Biochemist: The target is a plasmid stabilization protein from Candidatus Magasanikbacteria: MHIFFHRVYLKRFHRLSPFIKRLTERTIQIFKENPFDPRLHNHVLHGSMNGRRAISVTHEVRIIFEEKDSHTIILFLDIGRHDQVY

The starting nanobody, numbered sequentially, is: QVQLVESGGGSVQAGGSLRLSCVASGDISRIRMVGWFRQAPGKEREGVAALNLYDGSTYYADSVKGRFTVSLDNAKNTVYLQMNSLKPEDTALYYCAASDFVYFGGIFPEIMEYWGQGTQVTVSA

The two are predicted to dock like this:
Amino acid sequence: MHIFFHRVYLKRFHRLSPFIKRLTERTIQIFKENPFDPRLHNHVLHGSMNGRRAISVTHEVRIIFEEKDSHTIILFLDIGRHDQVY
Amino acid sequence: QVQLVESGGGSVQAGGSLRLSCVASGDISRIRMVGWFRQAPGKEREGVAALNLYDGSTYYADSVKGRFTVSLDNAKNTVYLQMNSLKPEDTALYYCAASDFVYFGGIFPEIMEYWGQGTQVTVSA
């Protein structure tokens, strides 16, 4: 599994609180071990976000991502509050 | 659109040096990773060097480590590949590539979104 970080993700991640940054790093580690761990709430997105997925860092904070090559390549596209990334 | 133009290729004897240049133009503010790749006739394209513009890290293929150096001139929007102690096996078409994505694990051509046309390097014995 190779995880790639888009410039938008990196910009928005940089602005997160230190607490949320630490939770994000922990969430990514869980994702690497099992992308379908129930704690992640990994689910497909629809509409304008068709072809993308989301996982939860907290109740409010989400990572938006895409998969390629059957989970070999993971593209982390965006991170932020639910009302900011959807 | 991002456009990449390589230059600085040529013929040199083994042990010699060359410096390749890659000038970026267009929507370059979005670029987060730049890399050098090479392809010899009949072989797969391989990664040579990469520069992570997010944290400044550099990555090198084992075959070029200690001999090649990647660097950036922000004022000229130019990435350089300094190639020292050249060997006949370094003969290839060298490409510059760039991406909006960052990879912290090294050189990975599949994520490169923008490619130059290439510049030929020929190293004779």

Structural biologist: All structures and effects here are model predictions, untested by experiment.

Biochemist: The first trial is Arg30→Ile in the nanobody's CDR1. Arg30 lies against the target's Arg7, bringing like charges together. What happens?

Structural biologist: Predicted affinity is essentially unchanged. Isoleucine still touches Arg7, and the binder's Asp100 gains a hydrogen bond to target His6, but that and the lost repulsion bring no net benefit. The starting sequence remains the working design.

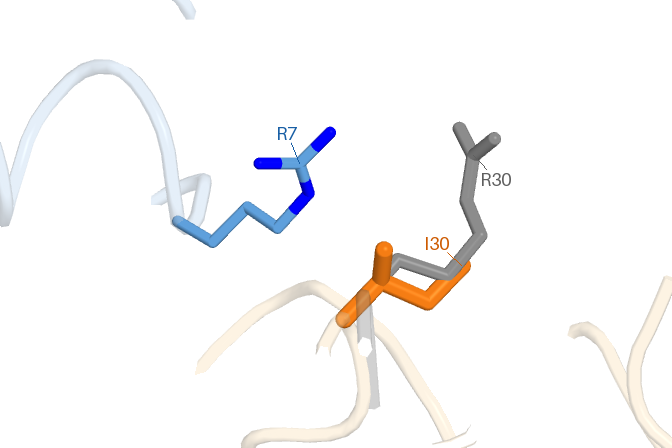
Arg30→Ile beside target Arg7, with the old side chain gray, the new one orange and target residues blue. These views use one predicted model apiece and draw its polar contacts as dashes; the text follows the consensus of the predictions, so the two can differ.

Biochemist: In CDR3, Phe108 rests on the target's strand residues His2, Phe4 and Ile73. What about Phe108→Ser?

Structural biologist: Predicted affinity falls sharply. The complex cannot be modelled reliably, but a small polar side chain probably leaves the ring's patch uncovered.

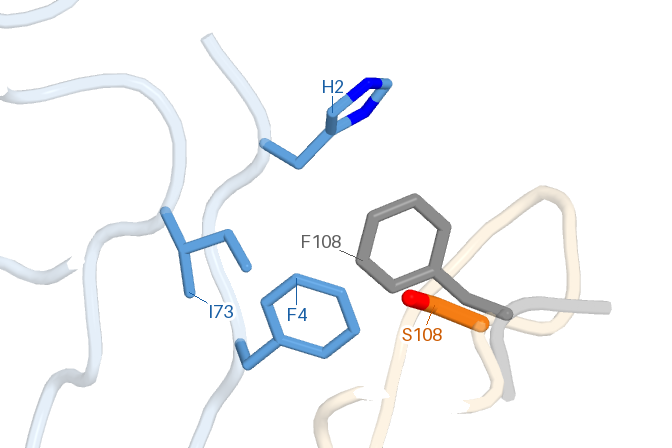
Phe108→Ser with target His2, Phe4 and Ile73.

Biochemist: Tyr103, also in CDR3, hydrogen-bonds to target His2 and presses against His2 and Phe4. How does Tyr103→Phe fare?

Structural biologist: It comes out behind in the prediction. The ring keeps both neighbors and adds target Ile3, while the binder's Arg32 no longer crowds Arg7's charge. Without the hydroxyl, though, the hydrogen bond disappears, which is the likely cost.

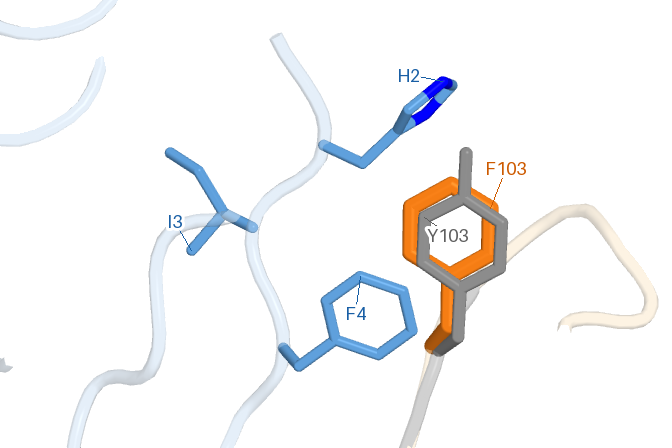
Tyr103→Phe with target His2, Ile3 and Phe4.

Biochemist: Tyr54 in CDR2 leans on Leu10 in the target's helix. What does Tyr54→Gly do?

Structural biologist: It is predicted to destabilize the complex greatly, and no dependable binding arrangement emerges. Glycine offers Leu10 no side chain and may also loosen the loop.

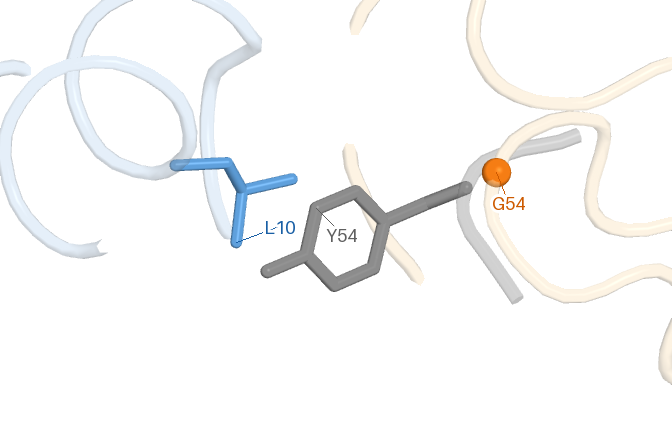
Tyr54→Gly near target Leu10, overlaid on the earlier design's pose.

Biochemist: Take Asp100→Tyr with Phe101→Met in CDR3. Asp100 makes a backbone-to-backbone hydrogen bond with target Arg7, and Phe101 nestles among target Phe4, Phe5, His6, Leu75 and Leu77.

Structural biologist: The pair is strongly disfavored by the calculation, and the binder's placement becomes uncertain. Flexible methionine may fill that largely hydrophobic site poorly, or tyrosine may not fit beside it; this trial cannot separate the two.

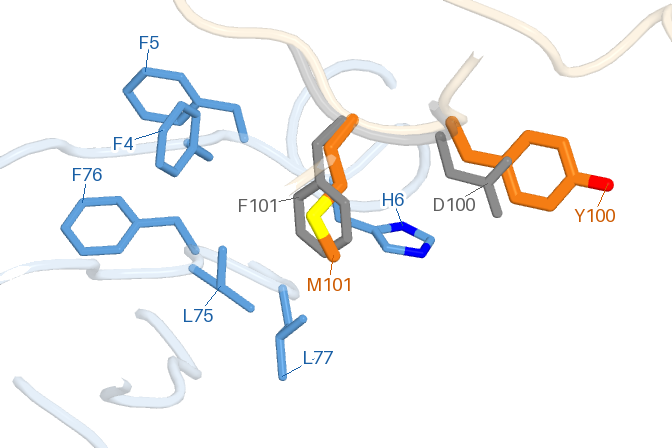
Asp100→Tyr and Phe101→Met with target Phe4, Phe5, His6, Leu75, Phe76 and Leu77.

Biochemist: What about Asp100→Glu alone, at that backbone link to Arg7?

Structural biologist: Predicted affinity rises, and this becomes the working design. Glutamate keeps the backbone bond and adds a salt bridge with target Arg7 and a hydrogen bond to His6. Its extra methylene probably brings the carboxylate within reach of both.

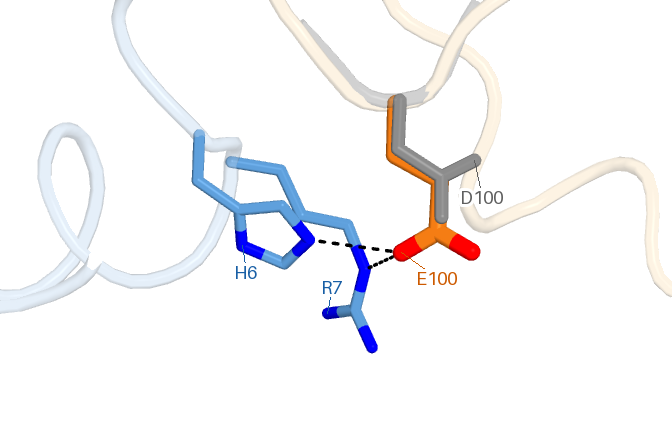
Asp100→Glu with target His6 and Arg7.

Biochemist: Next is Arg32→Trp with Tyr103→Leu. Arg32, in CDR1, sits against the similarly charged target Arg7, while Tyr103 has its hydrogen bond to His2 and contact with His2 and Phe4.

Structural biologist: The predicted effect is strongly negative. Tryptophan spreads across target Arg7, Leu10 and Lys11, but leucine retains only Phe4, and the binder's Phe108 loses Ile73. Giving up His2 is a plausible cause, though tryptophan's bulk could contribute.

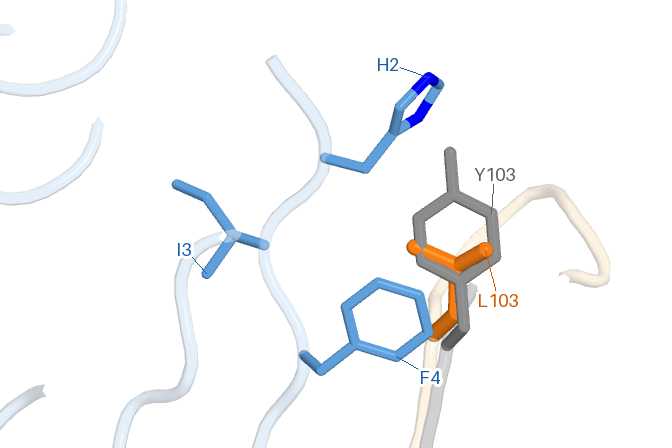
Tyr103→Leu with target His2, Ile3 and Phe4.

Biochemist: And Phe108→Ala, where the ring covers target His2, Phe4 and Ile73?

Structural biologist: It comes out far behind in the prediction, with no trustworthy model of the complex. Alanine is nonpolar yet fares like serine, suggesting that the trouble is losing the ring's size and shape.

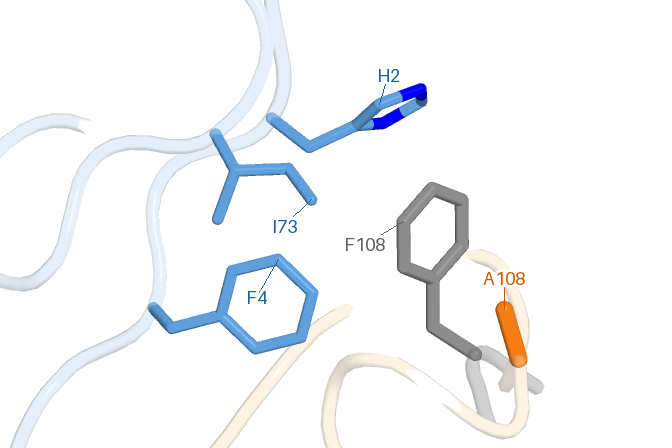
Phe108→Ala with target His2, Phe4 and Ile73, overlaid on the earlier design's pose.

Biochemist: In the working design, Tyr54 touches target Leu10 and His14 and hydrogen-bonds to His14. What follows from Tyr54→Phe?

Structural biologist: Predicted affinity falls. Phenylalanine still meets both helix residues but cannot make the hydrogen bond, so the hydroxyl seems useful in this arrangement.

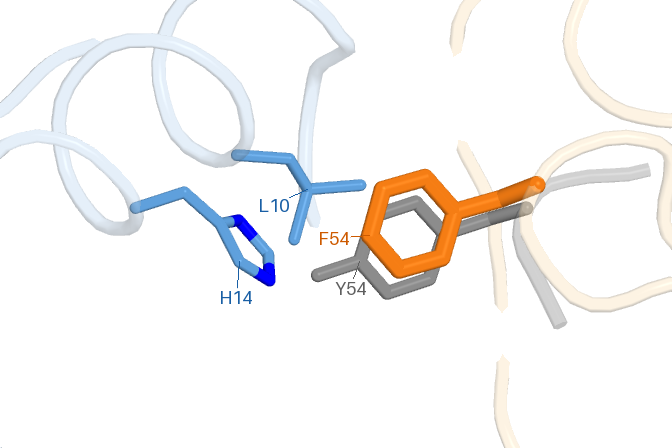
Tyr54→Phe with target Leu10 and His14.

Biochemist: Ile111 in CDR3 contacts target Phe4. How about Ile111→Ser?

Structural biologist: The calculation disfavors it heavily and leaves the binding geometry unresolved. Serine is probably too small and polar to replace a branched hydrocarbon against that aromatic ring.

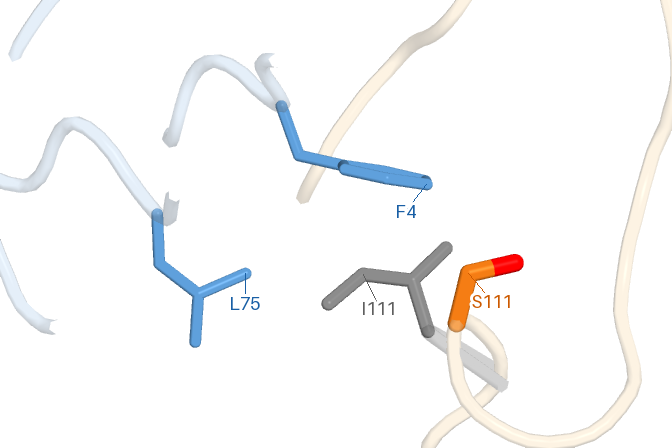
Ile111→Ser with target Phe4 and Leu75, overlaid on the earlier design's pose.

Biochemist: Its neighbor Glu110 lies against target Ile73. What does Glu110→Tyr give?

Structural biologist: It is predicted to stabilize the complex and joins Glu100 in the working design. Tyrosine touches the same Ile73, so no new partner explains the gain. An aromatic ring presumably suits that hydrophobic side chain better than a carboxylate does.

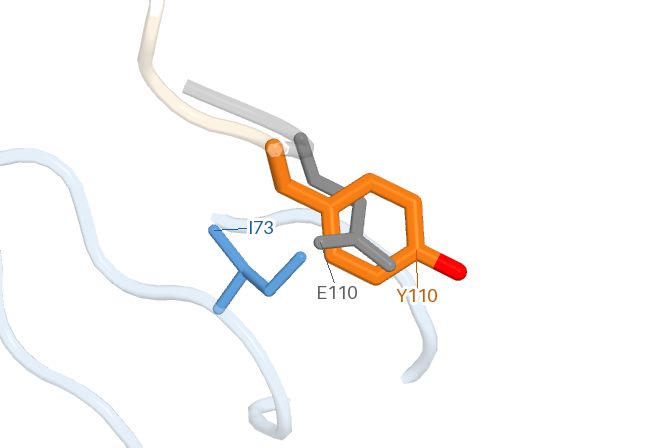
Glu110→Tyr with target Ile73.

Biochemist: Now take Arg32→Ala with Phe108→His. Arg32 still abuts target Arg7, and Phe108 currently rests on His2 and Phe4.

Structural biologist: Together they come out ahead in the prediction, and both enter the working design. Histidine keeps a ring against His2 and Phe4, while alanine only grazes Arg7. The binder's Arg30 also leaves Arg7, Phe104 gains target Leu10, and Glu100 settles against His6 but loses its salt bridge. Less positive charge near Arg7 may help, but neither mutation can be credited alone.

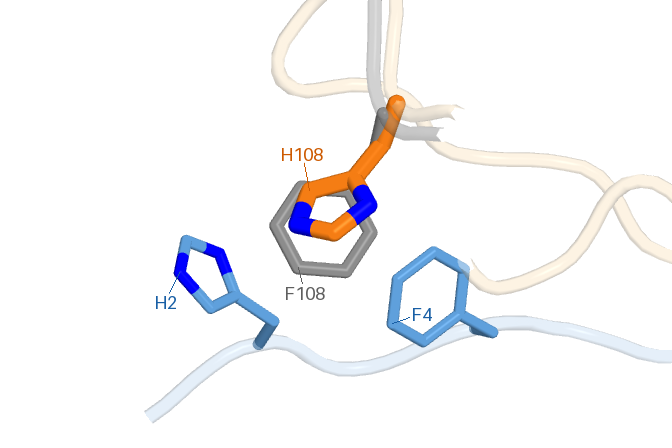
Phe108→His with target His2 and Phe4.

Biochemist: With Ala32 hardly reaching target Arg7, what does Ala32→Leu do?

Structural biologist: The predicted effect is neutral, so alanine stays. Leucine makes fuller contact with Arg7 and Glu100 regains its salt bridge, but Glu100 fits less closely against His6 and the binder's Arg30 returns beside Arg7's charge. These shifts may cancel.

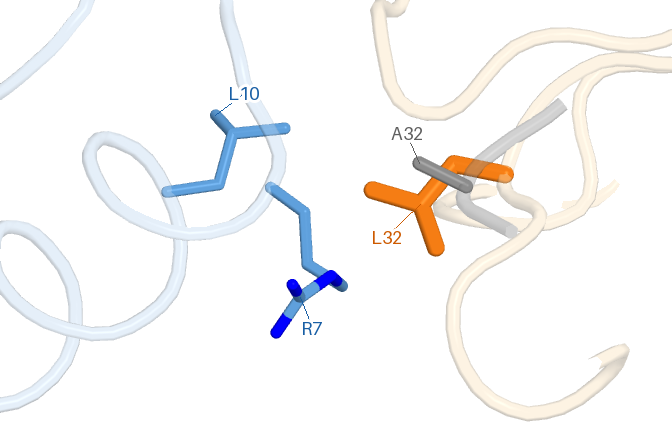
Ala32→Leu with target Arg7 and Leu10.

Biochemist: Tyr54 now contacts only target Leu10. How does Tyr54→Phe fare in this setting?

Structural biologist: It comes out about level in the prediction, and tyrosine is retained. Phenylalanine touches target Leu10, Lys11 and His14. This time there is no hydrogen bond to His14 to lose, which may explain why the same mutation costs something in one background and little in another.

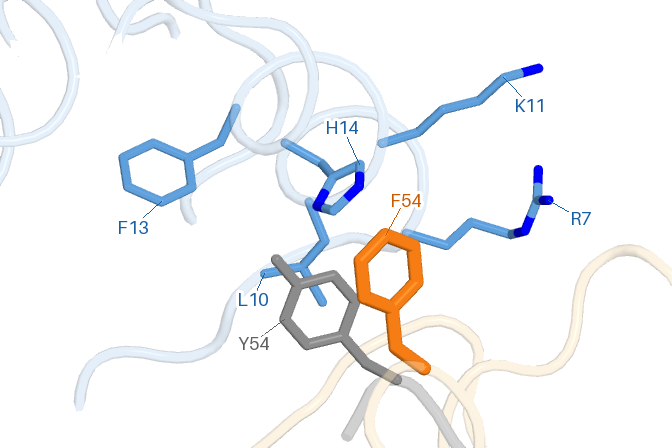
Tyr54→Phe with target Arg7, Leu10, Lys11, Phe13 and His14.

Biochemist: What about Phe101→Trp, in the site formed by target Phe4, Phe5, His6, Leu75 and Leu77?

Structural biologist: Predicted affinity hardly moves, so phenylalanine remains. Tryptophan keeps those neighbors and reaches target Phe76. The binder's Arg30 touches Arg7 again, and Glu100 trades its snug fit against His6 for the salt bridge. The site apparently accepts a larger ring without rewarding it.

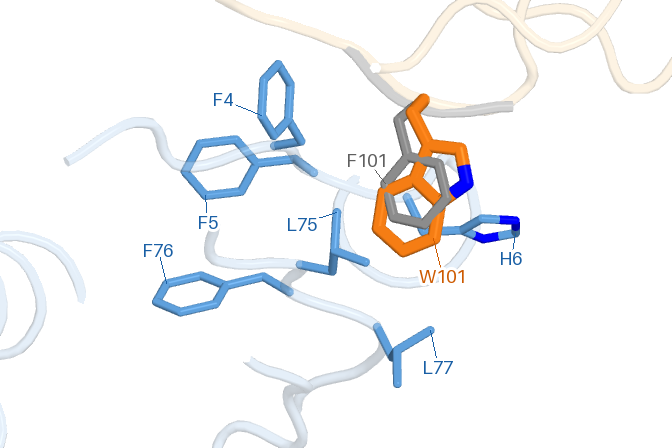
Phe101→Trp with target Phe4, Phe5, His6, Leu75, Phe76 and Leu77.

Biochemist: Tyr103 still hydrogen-bonds to target His2 and lies against His2 and Phe4. What happens with Tyr103→Ser?

Structural biologist: The predicted effect is negative. Serine keeps only the Phe4 contact. It has a hydroxyl, but is probably too short to deliver it to His2.

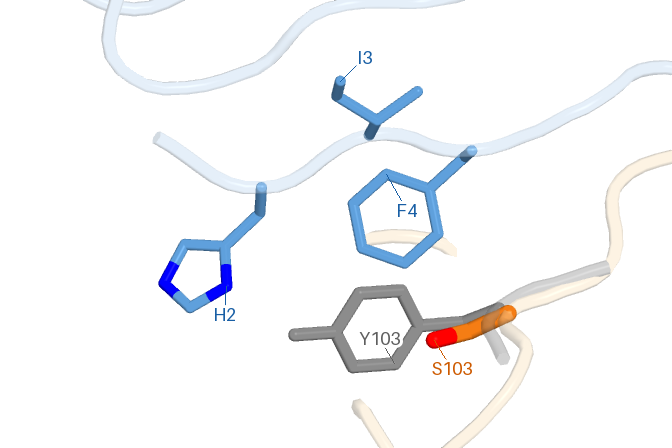
Tyr103→Ser with target His2, Ile3 and Phe4.

Biochemist: Consider Tyr110→Leu with Ile111→Trp. Tyr110 now touches target Phe4 as well as Ile73, and Ile111 touches Phe4.

Structural biologist: Predicted affinity falls steeply. Leucine holds only Ile73, tryptophan meets Phe4 and Leu75, and the binder's His108 loses Phe4. The bulky tryptophan may disturb the cluster around Phe4, or Tyr110's ring may be missed; either mutation could be responsible.

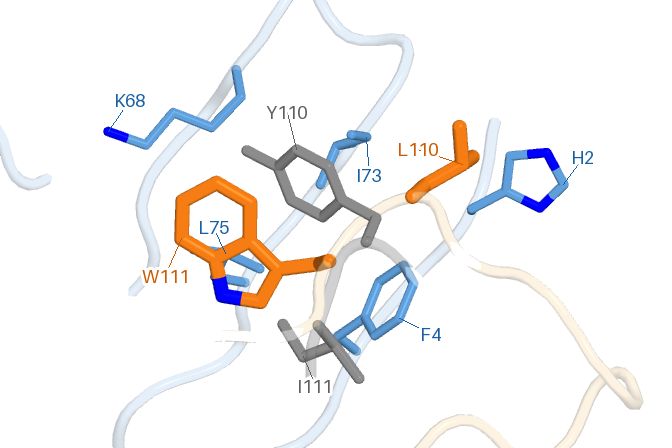
Tyr110→Leu and Ile111→Trp with target His2, Phe4, Lys68, Ile73 and Leu75.

Biochemist: And Tyr103→Thr, replacing that same ring against target His2 and Phe4?

Structural biologist: It is strongly disfavored by the calculation. Threonine touches Phe4 and hydrogen-bonds to the backbone of target Ile3, but His2 is lost, as is the contact between the binder's Phe104 and target Leu10. The new bond apparently cannot replace tyrosine's interactions, though the contacts do not clearly explain why threonine fares worse than serine.

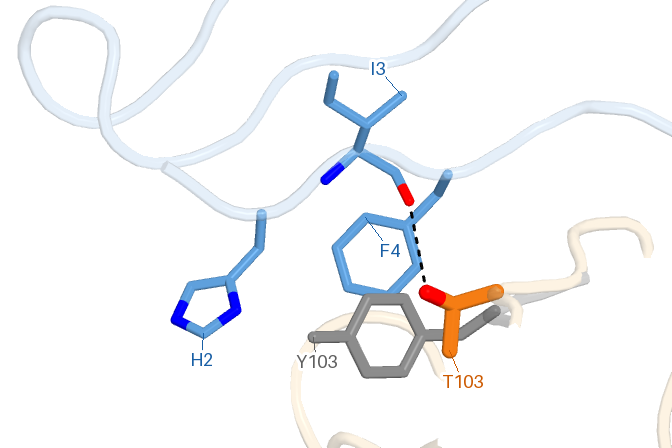
Tyr103→Thr with target His2, Ile3 and Phe4.

Biochemist: Which design is best overall?

Structural biologist: The one carrying Arg32→Ala, Asp100→Glu, Phe108→His and Glu110→Tyr. It comes out far ahead of the start in the prediction, with a confidently modelled interface. Its sequence is: QVQLVESGGGSVQAGGSLRLSCVASGDISRIAMVGWFRQAPGKEREGVAALNLYDGSTYYADSVKGRFTVSLDNAKNTVYLQMNSLKPEDTALYYCAASEFVYFGGIHPYIMEYWGQGTQVTVSA

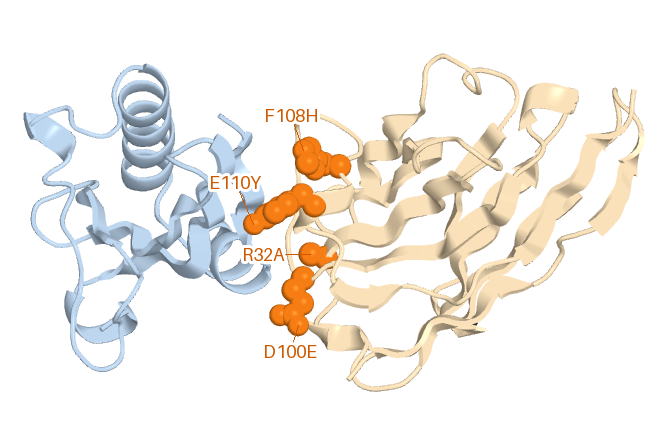
The final complex, with the target pale blue, the binder pale orange and side chains differing from the start as orange spheres.

Biochemist: What does this target want from a binder?

Structural biologist: The predictions favor a CDR3 that pairs with the target's backbone and covers its largely hydrophobic strand surface. Binder residues 100 and 102 make the backbone hydrogen bonds, to target Arg7 and Phe5. Glutamate suits position 100, where it also bonds to His6; its salt bridge comes and goes and appears dispensable.

Around target Phe4, the favored binder side chains are phenylalanine or tryptophan at 101, tyrosine at 103 for both its ring and its bond to His2, a ring such as histidine or phenylalanine at 108, tyrosine at 110 over Ile73, and hydrophobic isoleucine at 111. Target Leu10 is covered by the binder's Val102, Phe104 and an aromatic residue at 54, where tyrosine is the safer choice. The CDR1 arginines near target Arg7 seem replaceable, although removing a like charge does not guarantee a gain.

The predictions argue against small side chains at binder positions 54, 108 and 111, against every tested replacement of Tyr103, and against assuming that a bulkier residue helps simply because it touches more of the target.